Substitutions in a minibinder against a CARDB domain protein

The target is a CARDB domain-containing protein from a Chloroflexota bacterium: MYLWGDLLNGTGESQEIVSIYLCEMGGDPISEDVTISFFPMEVLPPGWKGPFQLVMGPLDVLPAPADELLDRYEPCVVEAEPSDFPLREDLVVTDASLVSVGGSCRVEGTVRNDGPALDDYLQVVVTFYNAEGLVIGYGDFYTVATNDLQAGEVSFTVDCPEMPESPNDYAVQAVGS

The starting minibinder is: MARRSKTALVASRNGDGSPPFEVTLQLAERFPSNLEEMLDRAIDQELRFRGNPKRYRLLVRFRERLFGR

Predicted starting complex, target first:
């Protein structure tokens, strides 16, 4: 069983996200052995919002049905550390569009680097939202190819993940180092 | 039926006590069929560069608990 979500960093400084924990309503955090979280962007600049997925383990099945999960649990702790990671925030996404592909979809677009070449990687994260503005999925494009790290433009494609409903909107975030 | 979701203002464990994070959760229907692959990729990501030792240990412990490796 799993949840989609997003996390807004309101701390005023860059944060490296380690985990998100759930608590029983009015109770203690669930054991770290029961849940694991996945973050496509592990370093989150101040004021940024990043998607995540939270998975609850089948070996320690919670005593509630899936549809009662958020009646019994709430997010209660973000484990994060201030980060001095030199994340590039000057990459510009252009020409992004959502395209239907058979019974699914994808986001296509371009990232422009008007600054120095990237040293390590380029990543484009796409977050998908339903009509209520809730995260229903994410995907990413990740490259370490030398040509993609140069100044200039890189085309990207991010396939839609398996989602419970059709996306109503999306956000595109480009980062690198 | 409306989907179940929850938004909360959440403190960092290492913060100054104010709840500086806004966390929104939405319920998904199923346990991921590719969870072992997701864990393997996440562990690889932590090993490539600037990996976080705490996050690495969480991922490795969870994989070991579920899959024995």
């Amino acid at each position: 069983m799993y949840l989609w979500g997003d996390l807004l960093n309101g701390t005023g400084e860059s944060q490296e996200i380690v985990s998100i924990y759930l608590c029983e309503m009015g109770g203690d955090p669930i054991s770290e052995d029961v849940t694991i979280s996945f973050f496509p962007m592990e370093v989150l600049p101040p004021g940024w919002k990043g998607p995540f997925q939270l998975v609850m383990g089948p070996l320690d099945v919670l005593p509630a049905p899936a549809d009662e999960l958020l009646d019994r649990y709430e997010p209660c702790v973000v484990e994060a550390e201030p980060s001095d990671f030199p994340l590039r925030e000057d990459l510009v996404v252009t020409d992004a569009s959502l395209v239907s592909v058979g019974g699914s979809c994808r986001v296509e677009g371009t990232v422009r680097n008007d600054g120095p070449a990237l040293d390590d990687y380029l990543q484009v994260v796409v977050t998908f939202y339903n009509a209520e503005g809730l995260v229903i999925g994410y995907g990413d494009f990740y490259t370490v190819a030398t040509n993609d790290l140069q100044a200039g433009e890189v085309s990207f494609t991010v396939d839609c993940p398996e989602m419970p409903e059709s996306p109503n909107d999306y956000a595109v975030q480009a980062v690198g180092s | 039926m409306a989907r179940r979701s929850k938004t909360a203002l959440v403190a960092s464990r290492n913060g100054d006590g104010s709840p500086p994070f806004e966390v929104t959760l939405q319920l998904a229907e199923r346990f991921p069929s590719n969870l072992e692959e997701m864990l393997d990729r996440a562990i690889d990501q932590e090993l490539r560069f600037r990996g976080n030792p705490k996050r690495y240990r969480l991922l490795v412990r969870f994989r070991e608990r579920l899959f024995g490796r």

All structures and binding effects here are computed, not measured, and may be mistaken.

1. Q: With the starting binder as the reference, what do Val23Ile, Phe49His and Arg55Met do? A: The variant is predicted to bind more weakly and is set aside. Ile23, on the second strand, adds contact with target Leu7, and loop residue His49 gains hydrogen bonds to target Asp120 and Tyr142. In the second helix, however, Met55 gives up arginine's salt bridge to target Glu42 and its hydrogen bonds to the backbone of target Val18 and Ser37. Those losses may outweigh the gains.

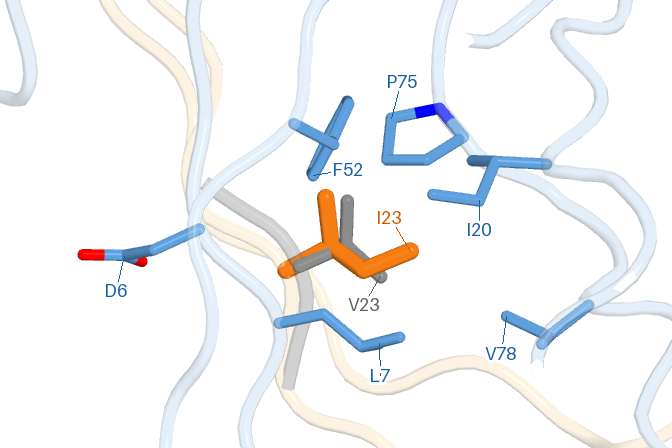
Val23Ile near target Leu7, Phe52 and Pro75, with the old side chain gray, the new one orange and target residues blue. The close-ups each come from a single predicted structure, whose polar contacts are dashed; the text counts only contacts that most of the models share.

2. Q: What follows from Gln26Arg and Ala28Gly, at the end of the second strand? A: Predicted binding is about the same, and the reference stays. Arg26 adds a salt bridge to target Glu165, while Gly28 loses alanine's packing against target Tyr2. Both keep their backbone hydrogen bonds, to target Trp4 and Tyr2 respectively, which may matter more than the side chains.

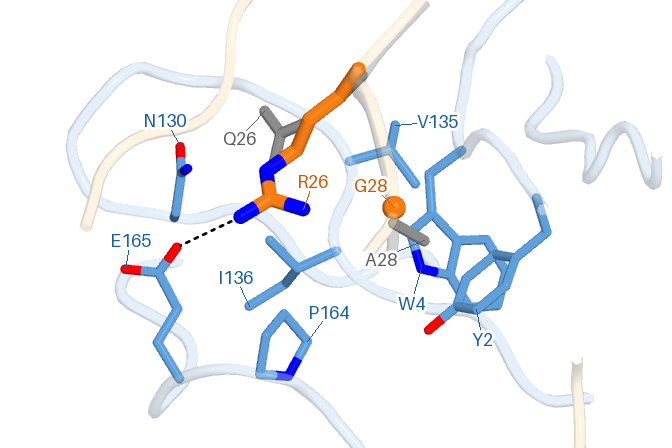
Gln26Arg and Ala28Gly with target Tyr2, Trp4, Ile136 and Glu165.

3. Q: How does the binder fare with Arg4Tyr and Glu22Trp? A: It underperforms in silico, so neither is kept. Near the N-terminus, Tyr4 cannot form arginine's salt bridge with target Asp71 and only grazes target Leu70. On the second strand, Trp22 meets target Leu8 just as glutamate did. The lost charge pair is a plausible cause.

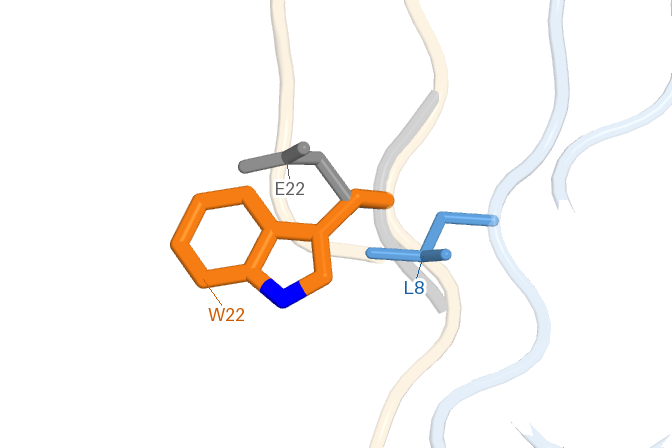
Glu22Trp beside target Leu8.

4. Q: What about Val10Leu and Glu22Asp, one on each strand? A: This pair is predicted to bind more weakly and is dropped. Leu10 still lies along target Pro75 to Val78, and Asp22 still pairs with target Leu8. The direct contacts explain little, but binder Ala11 loses its backbone hydrogen bond to target Val78. Both new residues favor strands less than the old ones, which might contribute.

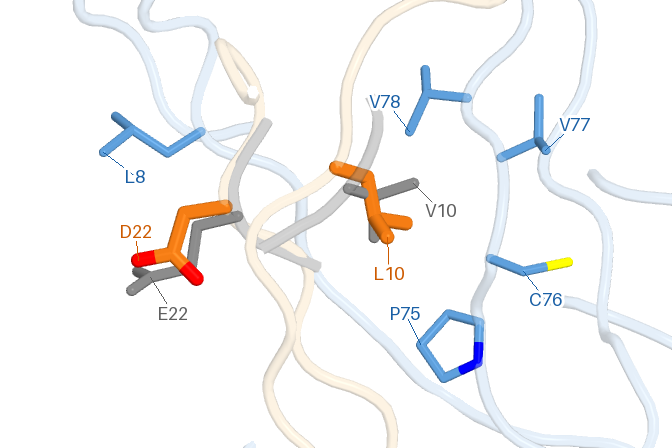
Val10Leu and Glu22Asp with target Leu8 and Pro75 to Val78.

5. Q: What is the effect of Lys6Arg and Leu25Val, again one on each strand? A: The variant is predicted to bind more tightly and becomes the reference. Arg6 keeps lysine's hydrogen bonds to the backbone of target Leu70 and Tyr73, and now also reaches target Met25 and Pro75. Val25 stays against target Phe52, Leu70 and Pro75. Arginine's broader reach or valine's preference for strands could be responsible.

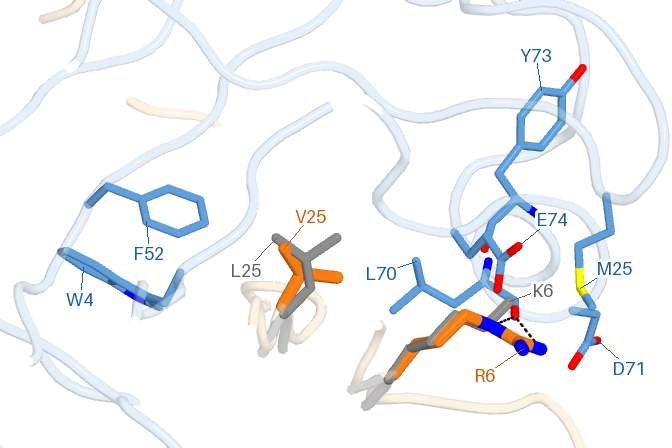
Lys6Arg and Leu25Val with target Met25, Phe52, Leu70, Tyr73 and Glu74.

6. Q: How do Ser5Trp, Phe21Lys and Phe31Tyr compare with this reference? A: They underperform badly in silico and are discarded. Phe21, on the second strand, nestled among target Leu7, Asn9, Thr11, Gln15 and Val78, whereas charged Lys21 finds no lasting partner. Trp5 moves from target Leu134 to Leu70, loop residue Tyr31 leaves target Met1, and the whole binder shifts. Losing the Phe21 ring probably contributes heavily.

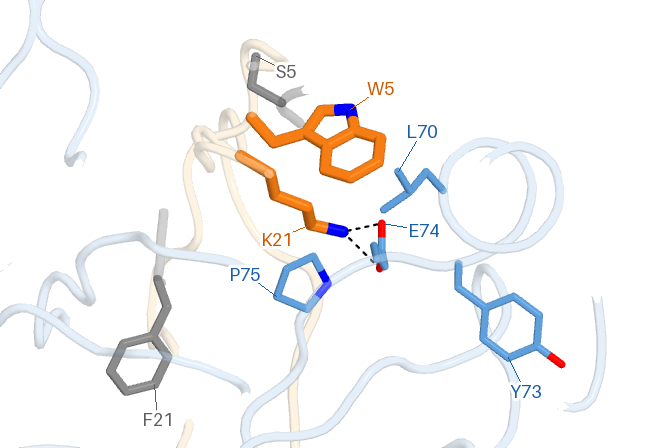
Phe21Lys and Ser5Trp, with the old binder overlaid on the new pose and target Leu70, Tyr73, Glu74 and Pro75 drawn.

7. Q: What happens with Glu46Arg, Asn52Lys and Arg65Phe, in the helical half of the binder? A: Predicted binding is weaker, and the reference stands. Arg46 removes a like-charge pairing with target Glu42 but makes no stable contact. Lys52 trades a hydrogen bond to target Glu81 for a salt bridge to target Glu16. Phe65 abandons a hydrogen bond to the backbone of target Asp33 and rests on target Pro58. Better charge matching apparently does not cover the losses.

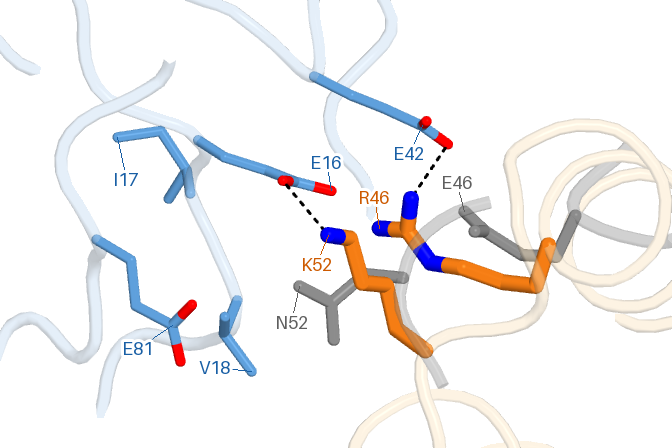
Asn52Lys and Glu46Arg with target Glu16, Glu42 and Glu81.

8. Q: What comes of Asn14Ser, Phe31Leu and Arg65Met? A: This variant underperforms in silico and is not retained. Loop position 14 has no persistent target contact either way. The smaller Leu31 touches target Tyr2 in place of Met1 and Val55. Met65, like Phe65, leaves target Asp33 for Pro58. Either rearrangement could account for the decline.

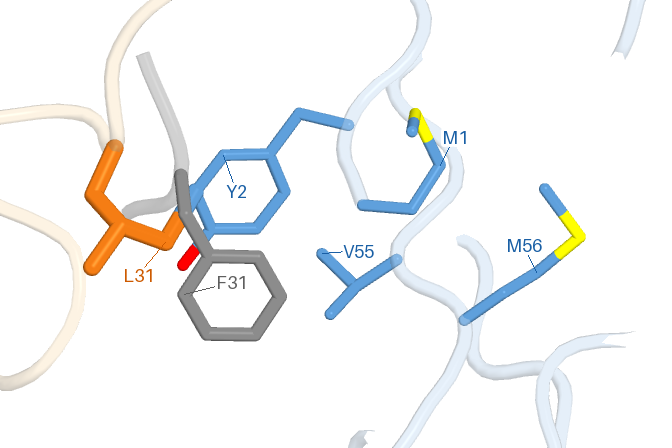
Phe31Leu with target Met1, Tyr2 and Val55.

9. Q: Where do Asn52Leu, Arg55Ile and Arg65Gln leave the binder? A: It is predicted to bind far more weakly, and all are dropped. Leu52 loses the hydrogen bond to target Glu81, Ile55 holds no consistent contact, and Gln65 leaves target Asp33 to skim target Pro58 and Leu59. Removing these polar links together plausibly loosens the second helix from an acidic stretch of surface.

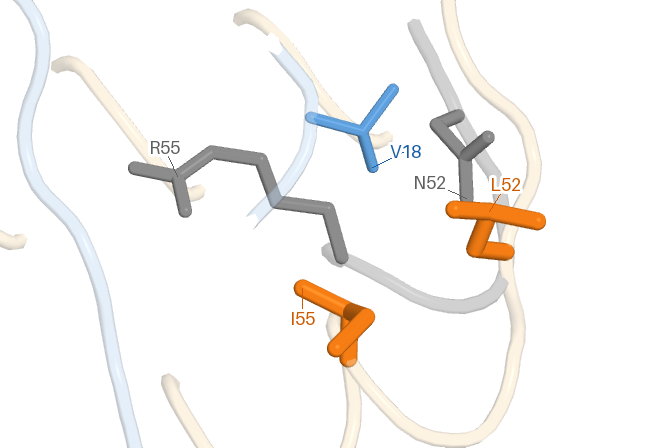
Arg55Ile and Asn52Leu near target Val18, with the old binder overlaid on the new pose.

10. Q: What do Phe21His and Ala28Tyr do at opposite ends of the second strand? A: Much weaker binding is predicted, so the reference is unchanged. His21 stays in phenylalanine's site but loses target Gln15, and binder Pro20 loses its backbone hydrogen bond to target Gly10. Tyr28 keeps target Tyr2 and adds target Pro164. A more polar ring may anchor the strand poorly, though tyrosine's bulk could also be at fault.

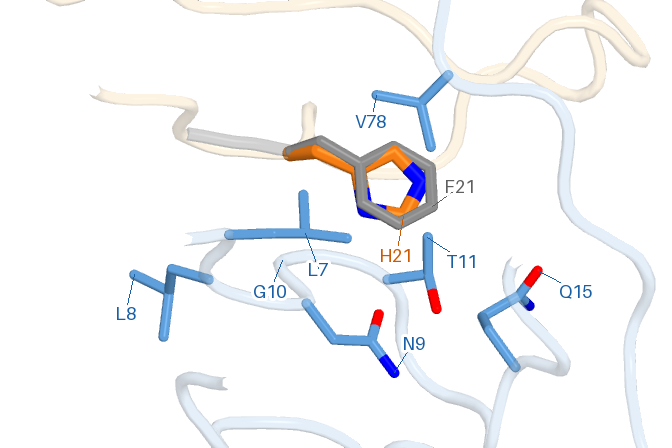
Phe21His among target Leu7, Asn9, Thr11, Gln15 and Val78.

11. Q: How does the combination of Ser5Val, Pro20Asn and Arg55Tyr perform? A: It matches the reference in silico without replacing it. Val5 still touches target Leu134, and Asn20 preserves the backbone pairing with target Gly10. Tyr55 loses the salt bridge to target Glu42 but, unlike Met55 or Ile55, still hydrogen-bonds to the backbone of target Ser37. That bond may matter more here than the charge.

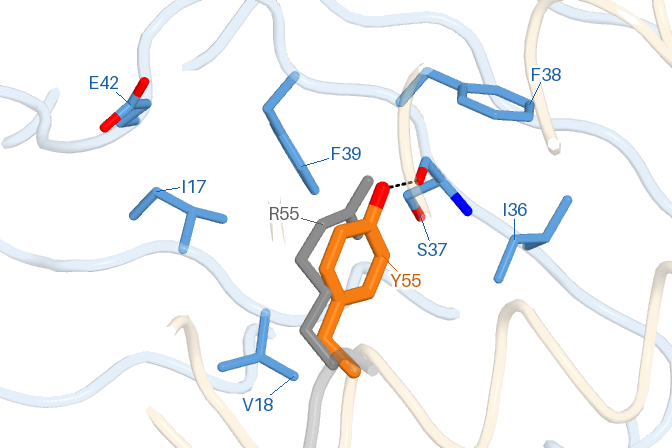
Arg55Tyr with target Val18, Ser37, Phe39 and Glu42.

12. Q: What is the result of Glu22Tyr and Leu58His? A: The pair underperforms in silico and is left behind. Tyr22 retains the contacts with target Leu8. In the second helix, Leu58 touched the target only lightly, while His58 hydrogen-bonds to the backbone of target Glu32 and Thr35. Binder Pro20 and Asn52 lose some packing, but the contacts offer no clear explanation.

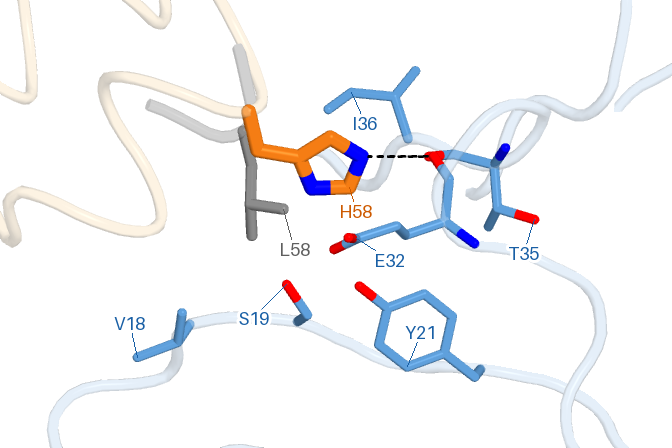
Leu58His with target Glu32, Thr35 and Ile36.

13. Q: What about Ser12Ile, Pro20Thr and Phe62Tyr? A: This variant outperforms the reference in silico and takes its place. In the second helix, Tyr62 keeps the ring against target Val34, Thr35 and Ile36 and adds a hydrogen bond to the backbone of target Gly57. Loop residue Ile12 brushes target Val78 and its surroundings, while strand-favoring Thr20 maintains the pairing with target Gly10. Adding a bond without sacrificing packing is a likely benefit, but any of these substitutions may contribute.

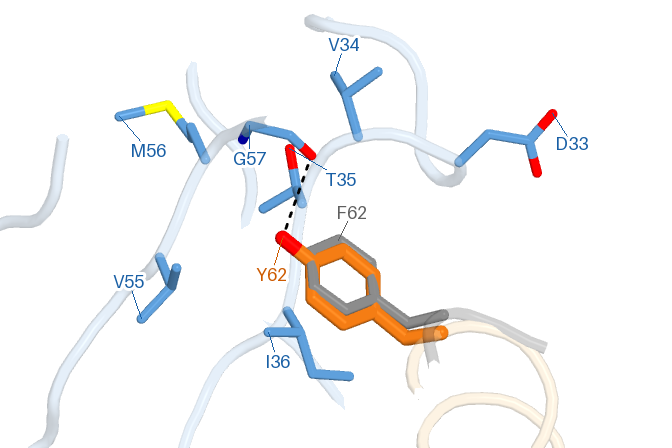
Phe62Tyr with target Val34, Thr35, Ile36 and Gly57.

14. Q: How do Pro19Asp and Leu27Gln affect the new reference? A: The variant is predicted to bind far more weakly and is discarded. Polar Gln27, on the second strand, leaves target Leu69 and Leu70, touching target Met1 and hydrogen-bonding to the backbone of target Ala66. Asp19 gains contact with target Thr11, but binder Arg13, in the same loop, loses its links to target Glu32, Val77 and Val78. Both lost hydrophobic packing and a disturbed loop could be costly.

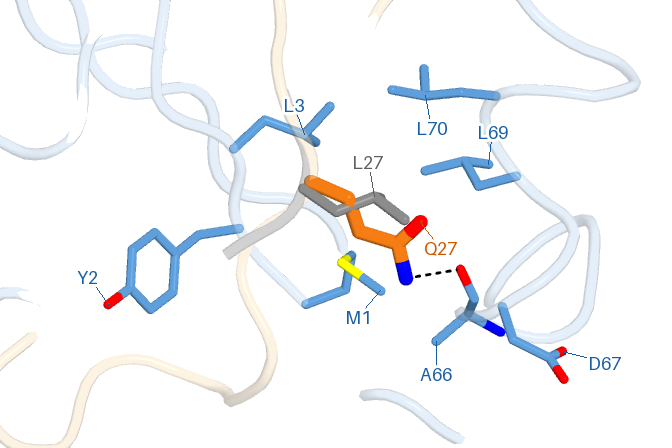
Leu27Gln with target Met1, Ala66, Leu69 and Leu70.

15. Q: What follows from Arg3Val, Ala11Gln and Met38Trp? A: The design underperforms by a wide margin in silico, and none is kept. Val3 stays beside target Leu70 and Asp71, Gln11 pairs its backbone with target Val78, and Trp38, in the first helix, still meets target Phe38. These contacts do not explain the drop. Indirect effects might, since binder Arg6 loses target Pro75 and binder Arg55 loses its bond to target Ser37.

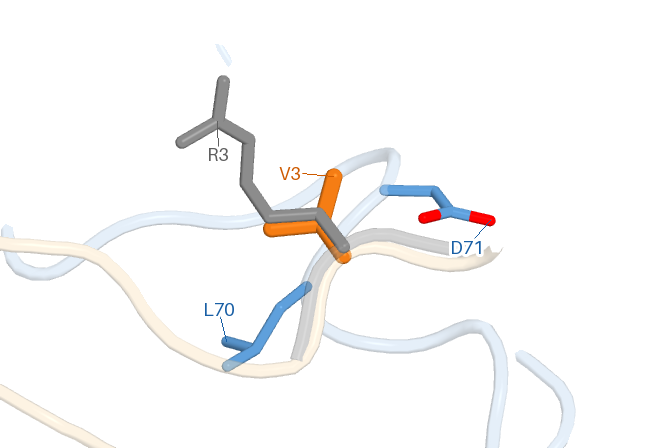
Arg3Val beside target Leu70 and Asp71.

16. Q: What happens when Gln26Arg comes with Glu29Pro and Leu39Val? A: Predicted binding is essentially unchanged, so the reference remains. Arg26 keeps its backbone pairing with target Trp4 but loses glutamine's hydrogen bond to target Val135. Loop residue Pro29 picks up target Pro164, and Val39, in the first helix, still reaches target Phe38. Small gains and losses may cancel.

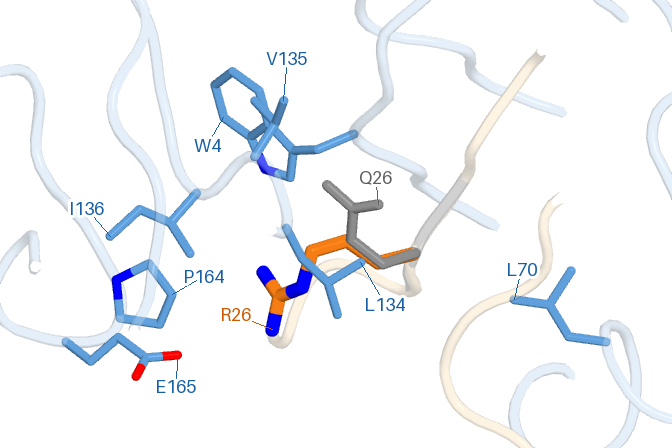
Gln26Arg with target Trp4, Leu134, Val135 and Glu165.

17. Q: How do the loop substitutions Ala28Ser and Phe49Asn fare? A: They are level with the reference in silico and are not adopted. Ser28 adds a hydrogen bond to target Tyr2. Asn49 exchanges aromatic packing on target Tyr121 and Tyr142 for a hydrogen bond to the latter. An aromatic ring at binder position 49 thus seems dispensable in this setting.

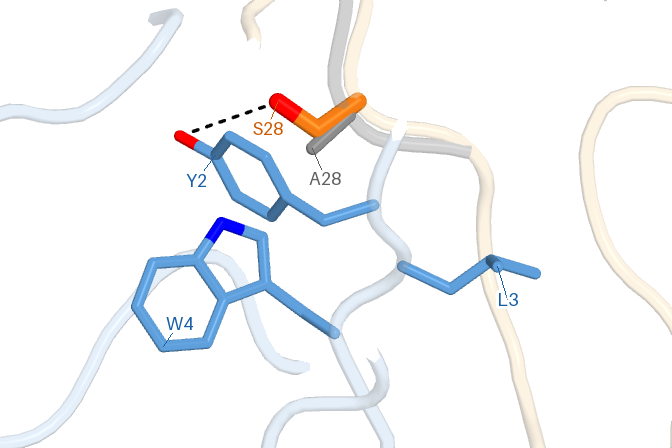
Ala28Ser with target Tyr2, Leu3 and Trp4.

18. Q: What do Phe21Ala, Leu27Met and Glu29Tyr do? A: The variant is predicted to bind more weakly and is not taken forward. Ala21 is too short to fill phenylalanine's site and only grazes target Leu7, Leu8 and Val78. Met27 retains target Leu69 and Leu70 and adds target Met1 and Leu3, while Tyr29 finds no stable partner. The vacated site is the likeliest cause.

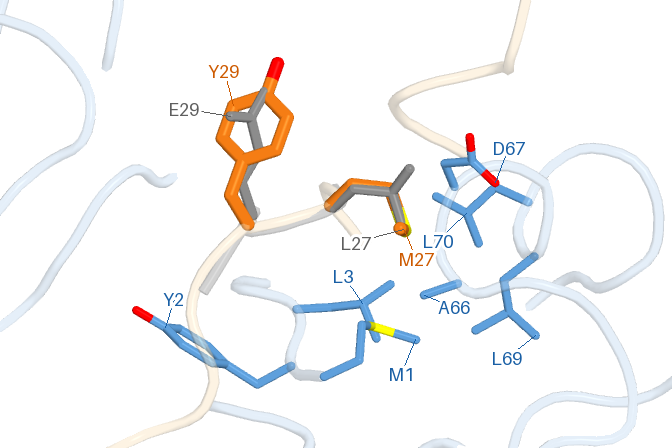
Leu27Met and Glu29Tyr with target Met1, Leu3, Leu69 and Leu70.

The best design overall is variant 13, which carries Lys6Arg, Leu25Val, Ser12Ile, Pro20Thr and Phe62Tyr and is predicted to bind more tightly than the start: MARRSRTALVAIRNGDGSPTFEVTVQLAERFPSNLEEMLDRAIDQELRFRGNPKRYRLLVRYRERLFGR

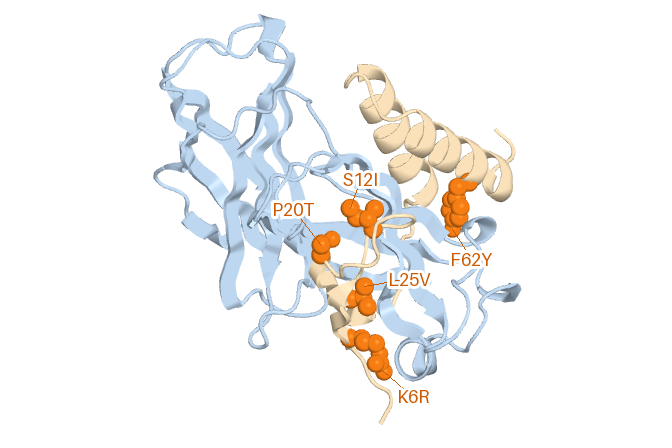
The final complex, with the target pale blue, the binder pale orange and side chains that differ from the start as orange spheres.

What does this target want from a binder? Because substitutions always came in groups, each preference is an inference. The predictions favor a strand at binder positions 20 to 28 whose backbone pairs with target Tyr2 to Gly10. Along it, they favor phenylalanine at 21, valine at 23 and 25, and a hydrophobic residue at 27 against target Leu69 and Leu70. Arginine at 6, Val10 and Arg13 hold the target's Leu70 to Glu79 stretch, and Phe31 covers target Met1 and Val55.

In the helices, binder Leu35, Met38 and Leu39 supply hydrophobic contact around target Phe38. The predictions also favor side chains that donate hydrogen bonds to the target backbone: arginine or tyrosine at 55, tyrosine at 62 and arginine at 65.

They disfavor small or polar replacements at binder position 21, glutamine at 27, and residues at 55 or 65 that give up those bonds. Every variant replacing binder Glu22 or Asn52 also fares worse, though no clear reason emerges for Glu22. Binder positions 26 and 49 look more tolerant, as does 28 if it stays small. An extra salt bridge or hydrogen bond is no guarantee of tighter predicted binding, especially when an existing contact is lost.